User: What is the target, and where does the binder sit?

Advisor: The target is a TfoX N-terminal domain-containing protein from Hyphomicrobiales. The binder, a nanobody, sits against a helix near its C-terminus and the neighbouring loops. All structures and outcomes here are computed predictions, with no binding measurements behind them.

User: The target sequence is: MTARKPTSAAPEAETRLYAAAVAATEGCELKGATMPYTSINGNMYSFLDKNGVVAIRLGEAERVELGQIGGEPYVHESGAAMKEYMSLPSSILADGKSAAGWLTRSLAFAATLKPKATARSKKA

The starting nanobody is: EVQLVESGGGLVQAGESLRLSCAASGSIGRILAMGWYRQPPGKQREGVAAITSSGYTHYAESVKGRFAISKANAKNTVYLQMNSLRPEDTAVYYCKVFSKDGDYWGQGTQVTVSS

A model of the two together, with the target as the first chain:
């Protein structure tokens, strides 16, 4: 597993690219102050780590597909494996259309995950 | 005052098909995604399928190839075509709409598949 090594002020570029990718992706909303992320159903499905790596949560078929083009299973700095997360290659992050496509896949996957909140339907 | 109106459930034999629909009305806000969940007897509610506002779909492995989710944007309606039904598909099926203003659940429709 290879994480991008920290450099001087380089995280600002990845922060801008990630924010732009989220803004370009229909249905995604950027959240977080210190660590940018996206979530639905109370489930986080992408985030930008302190080293400038975008981690993205995907279904199995999409993880295999991303792995074939340079994605790697994401491992947190603590060494903990993060279930269903893959690193998003920097070349994909830099290509706004490609990044938005992968965020869309991630959103669809996350929308099938068990909700973290127990909100019930209410009649109008 | 959002309403989700589900229809299409019922009792069918294994191998048959059903089509569920869910129409959203009221001040629902911008829809991000729509989907279907189900709760089998004695089990927790689980995700079945979702479709994003852009049209990308995802399915639980247990239904992939048998179920198809689709939507009619002009009607804020999501559909679930359920083919090759099995007894283990027996559940209450819930429509869910994910909007910028909040998440909404339907009241559920029973699907019962007898062997």
């Amino acid at each position: 597993m290879t994480a991008r090594k920290p450099t001087s002020a380089a995280p600002e570029a990845e922060t801008r690219l990630y924010a732009a990718a989220v803004a370009a992706t229909e249905g995604c909303e950027l959240k977080g102050a210190t660590m940018p992320y996206t979530s639905i159903n109370g489930n986080m499905y992408s985030f930008l780590d302190k080293n400038g790596v975008v981690a993205i949560r995907l279904g199995e078929a999409e993880r295999v597909e991303l792995g074939q083009i340079g994605g790697e299973p994401y491992v947190h700095e603590s060494g903990a494996a993060m279930k269903e997360y893959m690193s998003l290659p920097s070349s994909i992050l830099a290509d706004g259309k490609s990044a938005a496509g992968w965020l869309t896949r991630s959103l669809a996957f996350a929308a099938t995950l068990k909700p973290k909140a127990t909100a019930r339907s209410k009649k109008a | 005052e959002v309403q989700l109106v589900e229809s299409g459930g019922g009792l069918v034999q294994a191998g048959e098909s059903l089509r569920l629909s869910c129409a959203a009305s009221g001040s629902i806000g911008r829809i991000l995604a729509m989907g279907w969940y189900r709760q089998p007897p004695g089990k927790q509610r689980e995700g079945v399928a979702a479709i994003t506002s852009s049209g990308y779909t995802h399915y639980a492995e247990s239904v992939k190839g048998r179920f198809a989710i689709s939507k009619a944007n002009a009607k804020n309606t999501v559909y679930l075509q359920m083919n090759s039904l099995r007894p283990e598909d027996t559940a209450v099926y819930y429509c869910k709409v994910f909007s910028k203003d909040g998440d909404y659940w339907g009241q559920g429709t029973q699907v019962t598949v007898s062997s």

Numbering runs sequentially along each chain, not by an antibody scheme. Each candidate is compared with the parent, the best design so far.

In the binder's CDR2, H58 rests on target A108, F109 and T112. Give a verdict on H58R: tighter, looser or the same?

Advisor: Much looser, as predicted. No reliable pose emerges, so perhaps a flat ring suits this helix face better than a long, charged chain.

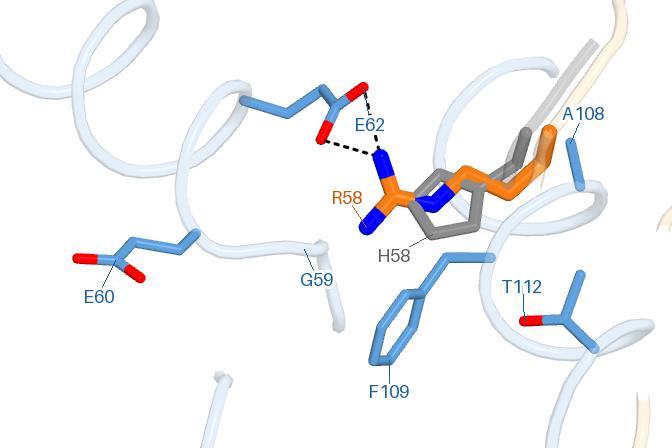
H58R near target A108, F109 and T112, with the old side chain gray, the new one orange and target residues blue. Dashes in these pictures mark polar contacts in a single prediction; a bond that most other predictions lack is treated as absent in the text.

User: Binder T52 lies against target L107 and A108. Could T52D boost affinity?

Advisor: No, predicted binding falls sharply, and the binder's placement becomes uncertain. Burying a carboxylate against these nonpolar residues is probably costly.

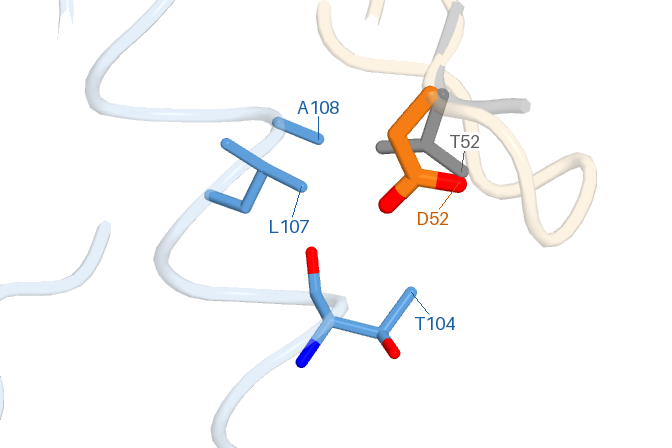
T52D overlaid on the parent's pose, beside target T104, L107 and A108.

User: Binder R30 grazes target E26 and G27, while Y56 hydrogen-bonds to target E62 and covers T104, R105 and A108. Is R30L/Y56K deleterious?

Advisor: Yes, severely in the prediction, which finds no dependable pose. Losing the tyrosine's packing is a plausible cause, but neither swap is isolated.

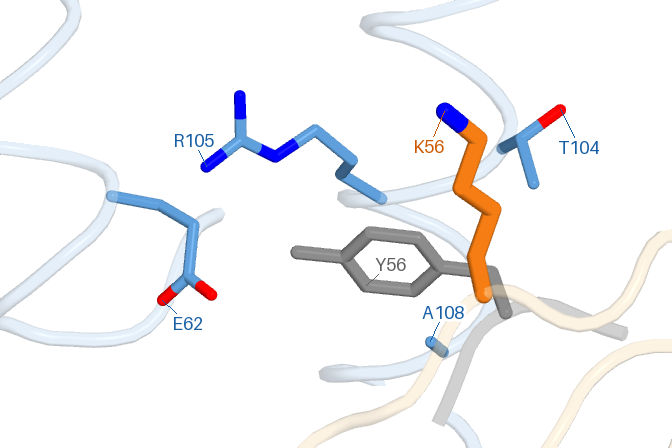
Y56K with target E62, T104, R105 and A108.

User: Back to T52, on target L107 and A108. What is the verdict on T52F?

Advisor: Far looser in the model, with no convincing pose. The ring is probably too bulky for the space threonine fills.

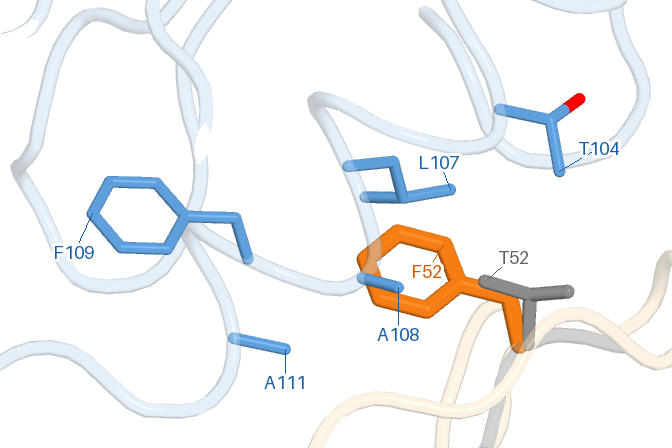
T52F overlaid on the parent's pose, near target L107, A108 and A111.

User: G102, in CDR3, has no lasting target contact. Could G102A boost affinity?

Advisor: Yes, predicted binding rises greatly, and this becomes the parent. A102 packs against target K122, binder D101 and D103 gain backbone hydrogen bonds to target R120, and binder L4 meets target A124. Alanine, being less flexible than glycine, may steady CDR3 along the target's tail.

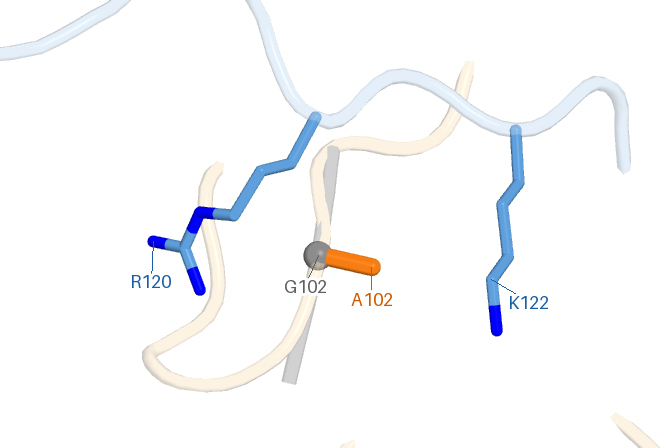
G102A beside target R120 and K122.

User: H58 still touches target A108, F109 and T112. Is H58Y deleterious?

Advisor: No, it is predicted to be neutral, so the parent stays. Tyrosine keeps those contacts and reaches target G59, while binder D103 loses its packing against target S121. Either ring seems to fit.

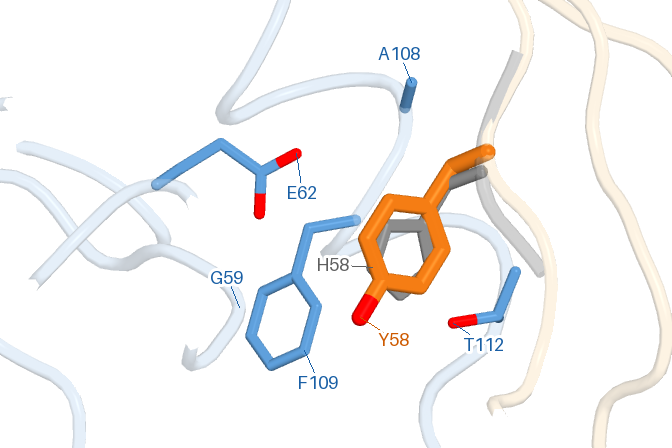
H58Y with target G59, A108, F109 and T112.

User: Binder D101 makes a backbone hydrogen bond to target R120. Is D101S tighter, looser or the same?

Advisor: About the same, by prediction, and it is not kept. That bond disappears, as does D103's contact with target S121, suggesting neither is essential.

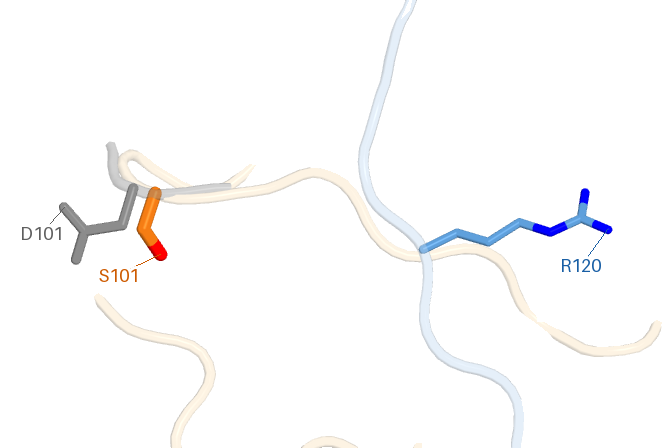
D101S beside target R120.

User: T52 now contacts target T104, L107 and A108, and binder T57 just brushes that alanine. Could T52S/T57D boost affinity?

Advisor: No, it is expected to reduce binding. S52 only skims target T104 and L107, D57 stays peripheral, and binder Y56 loses target A108. Threonine's missing methyl may matter, though the added charge could too.

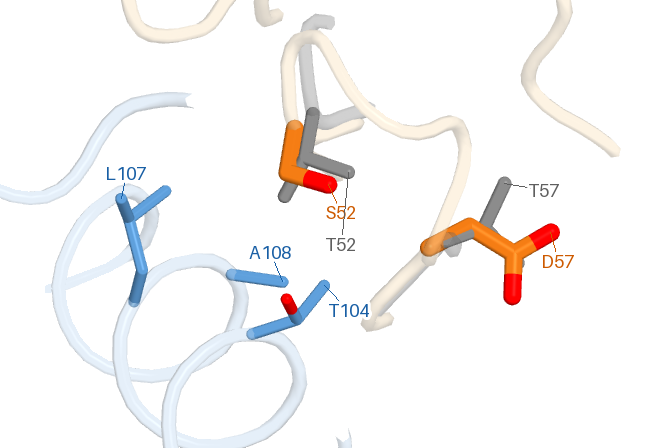
T52S/T57D near target T104, L107 and A108.

User: With T57 grazing target A108, and H58 on target A108, F109 and T112, is T57P/H58Y deleterious?

Advisor: No, it is predicted to be advantageous and becomes the parent. Y58 adds target G59 and E62, and binder S54 meets target E26, although Y56's bond to target E62 and D103's packing against target S121 go. Since H58Y alone is neutral, proline appears to contribute, perhaps by shaping the backbone beside the tyrosine.

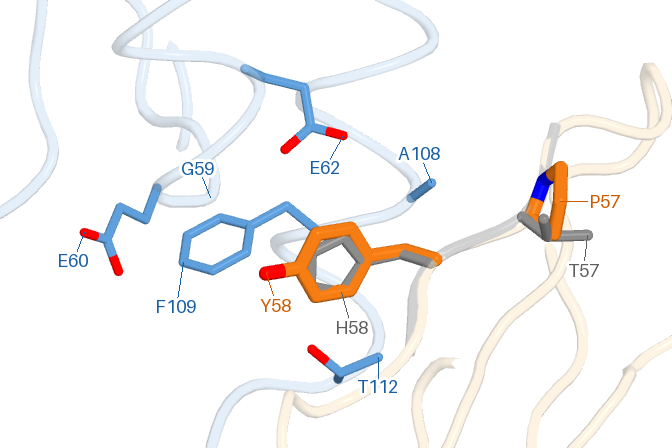
T57P/H58Y with target G59, E62, A108, F109 and T112.

User: Binder K100 forms a salt bridge with target E29. Your verdict on K100S?

Advisor: Much looser, as modelled. Serine holds no steady contact, and binder S53 loses its hydrogen bond to target E26. The charge pair probably anchors CDR3 to this acidic loop.

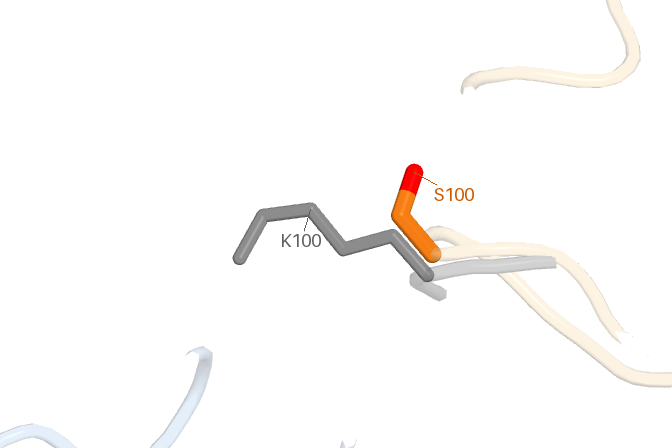
K100S with the parent overlaid on the new pose and no target residue close enough to draw.

User: L32, in CDR1, leans on target G27. Could L32R boost affinity?

Advisor: Yes, predicted binding improves, making this the parent. Arginine hydrogen-bonds to the backbone of target G27 and S39 and packs against G27 and I40, while binder Q107 bonds to target A124's backbone. These gains apparently outweigh the like charge of nearby target R120.

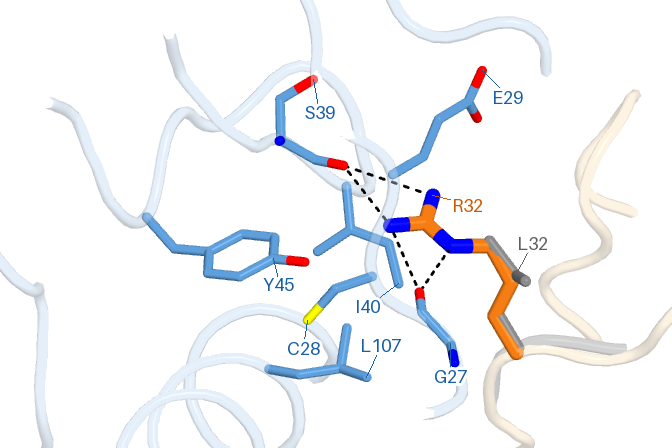
L32R among target G27, S39 and I40.

User: Binder I28 makes no consistent target contact. Is I28L deleterious?

Advisor: No, the computed effect is neutral, and the parent stands. Leucine also stays off the target, which may be why.

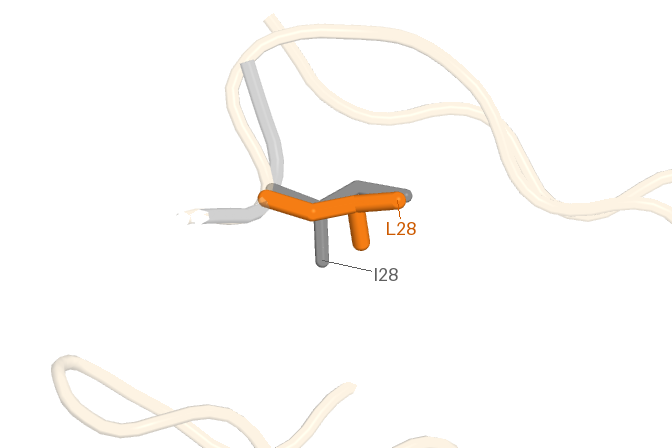
I28L, with no target residue near enough to show.

User: R32 bonds to the backbone of target G27 and S39, and binder S99 lightly touches target R120. Is R32H/S99K tighter, looser or the same?

Advisor: Far looser in the prediction. H32 lies against target G101 and T104 instead, K99 grazes target E26 and T104, and Q107 loses its bond to the tail. This suggests a shifted pose, which either swap could cause.

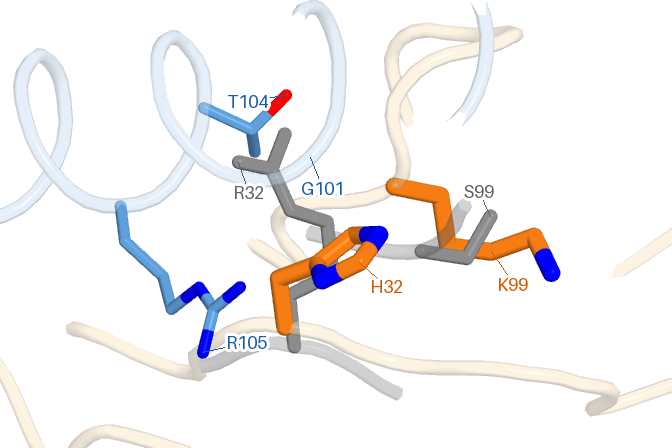
R32H/S99K near target G101, T104 and R105, with the parent overlaid on the new pose.

User: R32 has those same bonds, and binder F98 nestles against target I40, N41 and A111. Could R32S/F98Y boost affinity?

Advisor: No, modelled binding drops steeply. Y98 adds hydrogen bonds to target N41 and the A111 backbone, but S32 merely packs against target G27, and K100's salt bridge breaks. The new bonds apparently cannot offset the losses, though each swap's share is unknown.

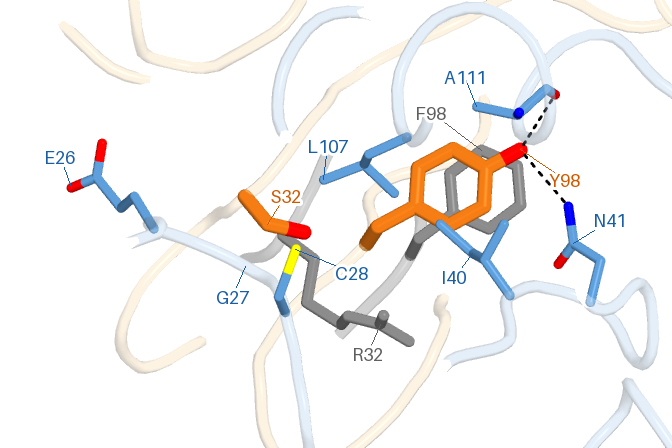
R32S/F98Y with target G27, I40, N41 and A111.

User: Binder A50 sits against target A111. Is A50I deleterious?

Advisor: Yes, strongly so by prediction, with no trustworthy pose. The close approach to the helix probably leaves no room for isoleucine.

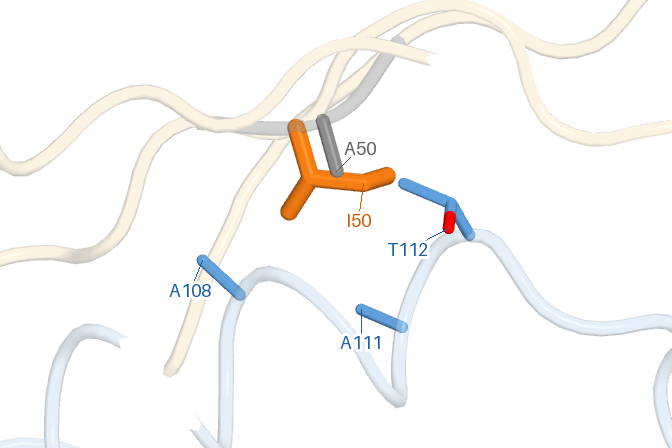
A50I beside target A108, A111 and T112.

User: S53 hydrogen-bonds to target E26, and P57 skims target A108. What is the verdict on S53P/P57L?

Advisor: About the same predicted binding, so neither is kept. P53 touches target E26 without the bond, and L57 has no steady contact. In possible compensation, T52 gains target T104 and Y56 bonds to target E62 again.

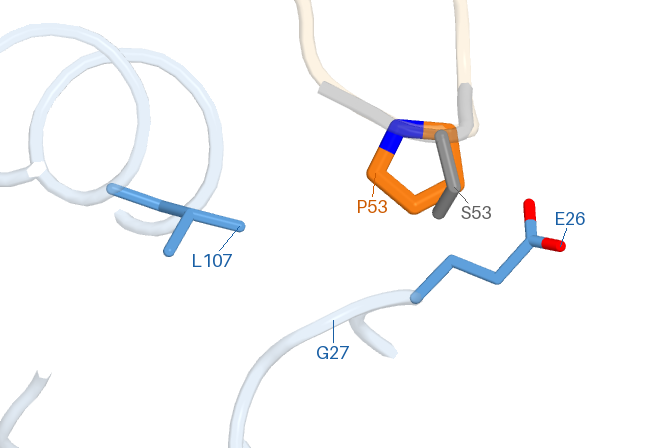
S53P near target E26, G27 and L107.

User: Y56 covers target T104, R105 and A108, and Y58 covers target G59, A108, F109 and T112. Could Y56K/Y58I boost affinity?

Advisor: No, expected binding is far weaker, and the pose is unresolved. Removing both rings plausibly strips much of the packing from the helix.

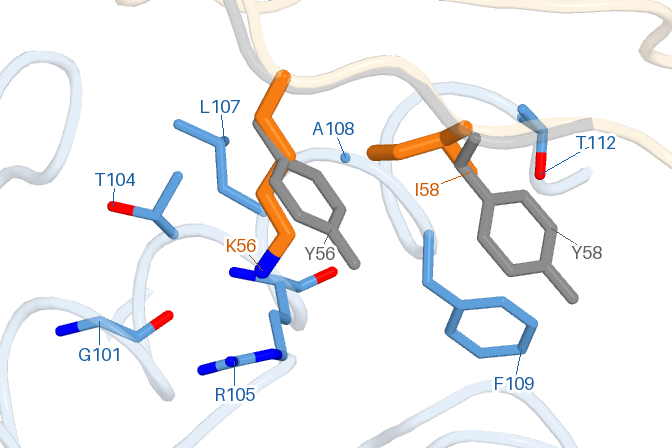
Y56K/Y58I overlaid on the parent's pose, along target T104, R105, A108, F109 and T112.

User: With Y58 on that same patch, is Y58R alone deleterious?

Advisor: Yes, it is predicted to weaken binding. Arginine keeps target A108, F109 and T112 and forms a salt bridge with E62, but loses G59, while binder Y37 loses target T112. The charge pair seems a poor trade for the ring.

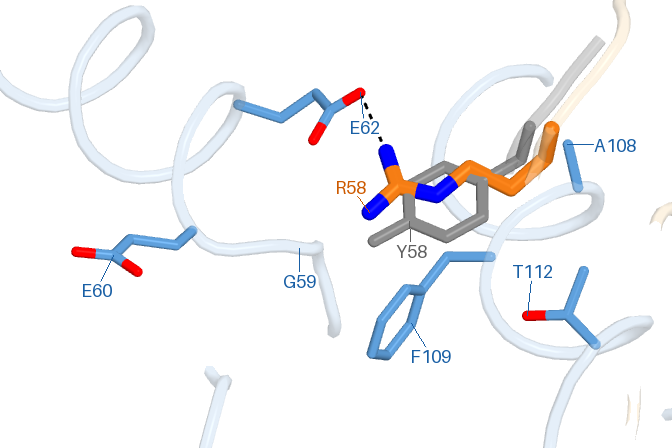
Y58R with target G59, E62, A108, F109 and T112.

User: F98 contacts target I40, N41 and A111, and binder Y104 lies on target K122 and A124. Is F98L/Y104R tighter, looser or the same?

Advisor: Much looser, as computed. L98 keeps its partners, but R104 holds none. Binder L4 loses target A124, Y37 loses target T112, and D103 loses its backbone bond to target K122. The basic tail may repel arginine, though the smaller leucine could also contribute.

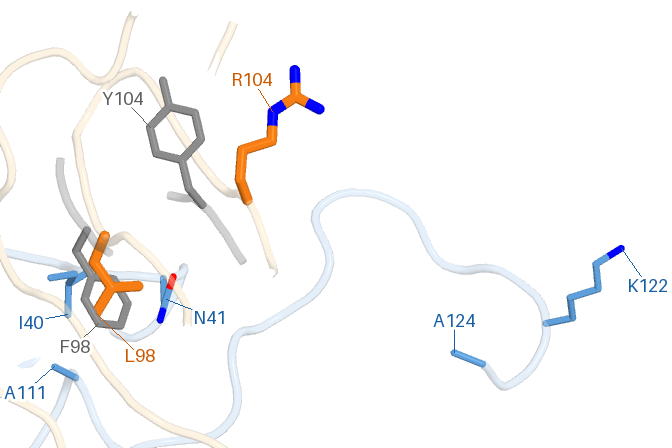
F98L/Y104R with target I40, N41, A111, K122 and A124.

User: Which design comes out best?

Advisor: The one carrying L32R/T57P/H58Y/G102A, predicted to bind far better than the start, with a confidently modelled interface.

Its sequence is: EVQLVESGGGLVQAGESLRLSCAASGSIGRIRAMGWYRQPPGKQREGVAAITSSGYPYYAESVKGRFAISKANAKNTVYLQMNSLRPEDTAVYYCKVFSKDADYWGQGTQVTVSS

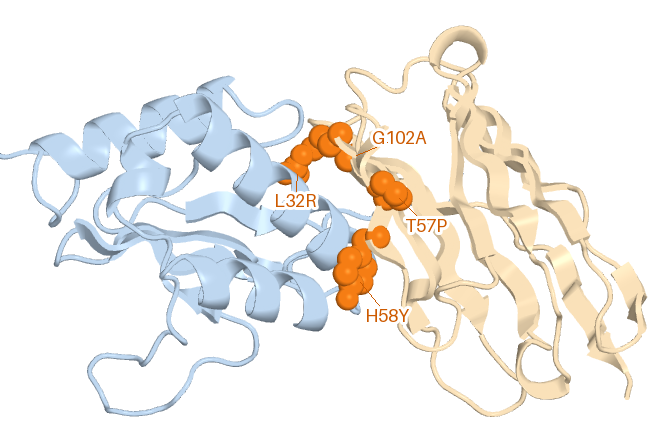
The final complex, with the target pale blue, the binder pale orange and the changed side chains as orange spheres.

User: What does this target want from a binder?

Advisor: Along the target's helix, the predictions favor aromatic rings at binder positions 56 and 58, a small alanine at 50 and threonine at 52. Around target G27 and E29, they favor long, basic side chains: R32 for backbone hydrogen bonds and K100 for a salt bridge. At the tail, they favor A102, with binder D103 and W105 pairing backbone to backbone with the target and Y104 packing alongside. Binder Y37, K96 and F98 meet target N41, though no candidate tests them individually.

The predictions disfavor bulk at 50, a large ring or negative charge at 52, arginine at 58 and loss of the lysine at 100. Paired swaps that remove R32, Y56 or Y104 also fare badly, whereas binder positions 28, 53 and 101 appear more tolerant. Overall, they favor new polar contacts that leave the main packing and anchors intact.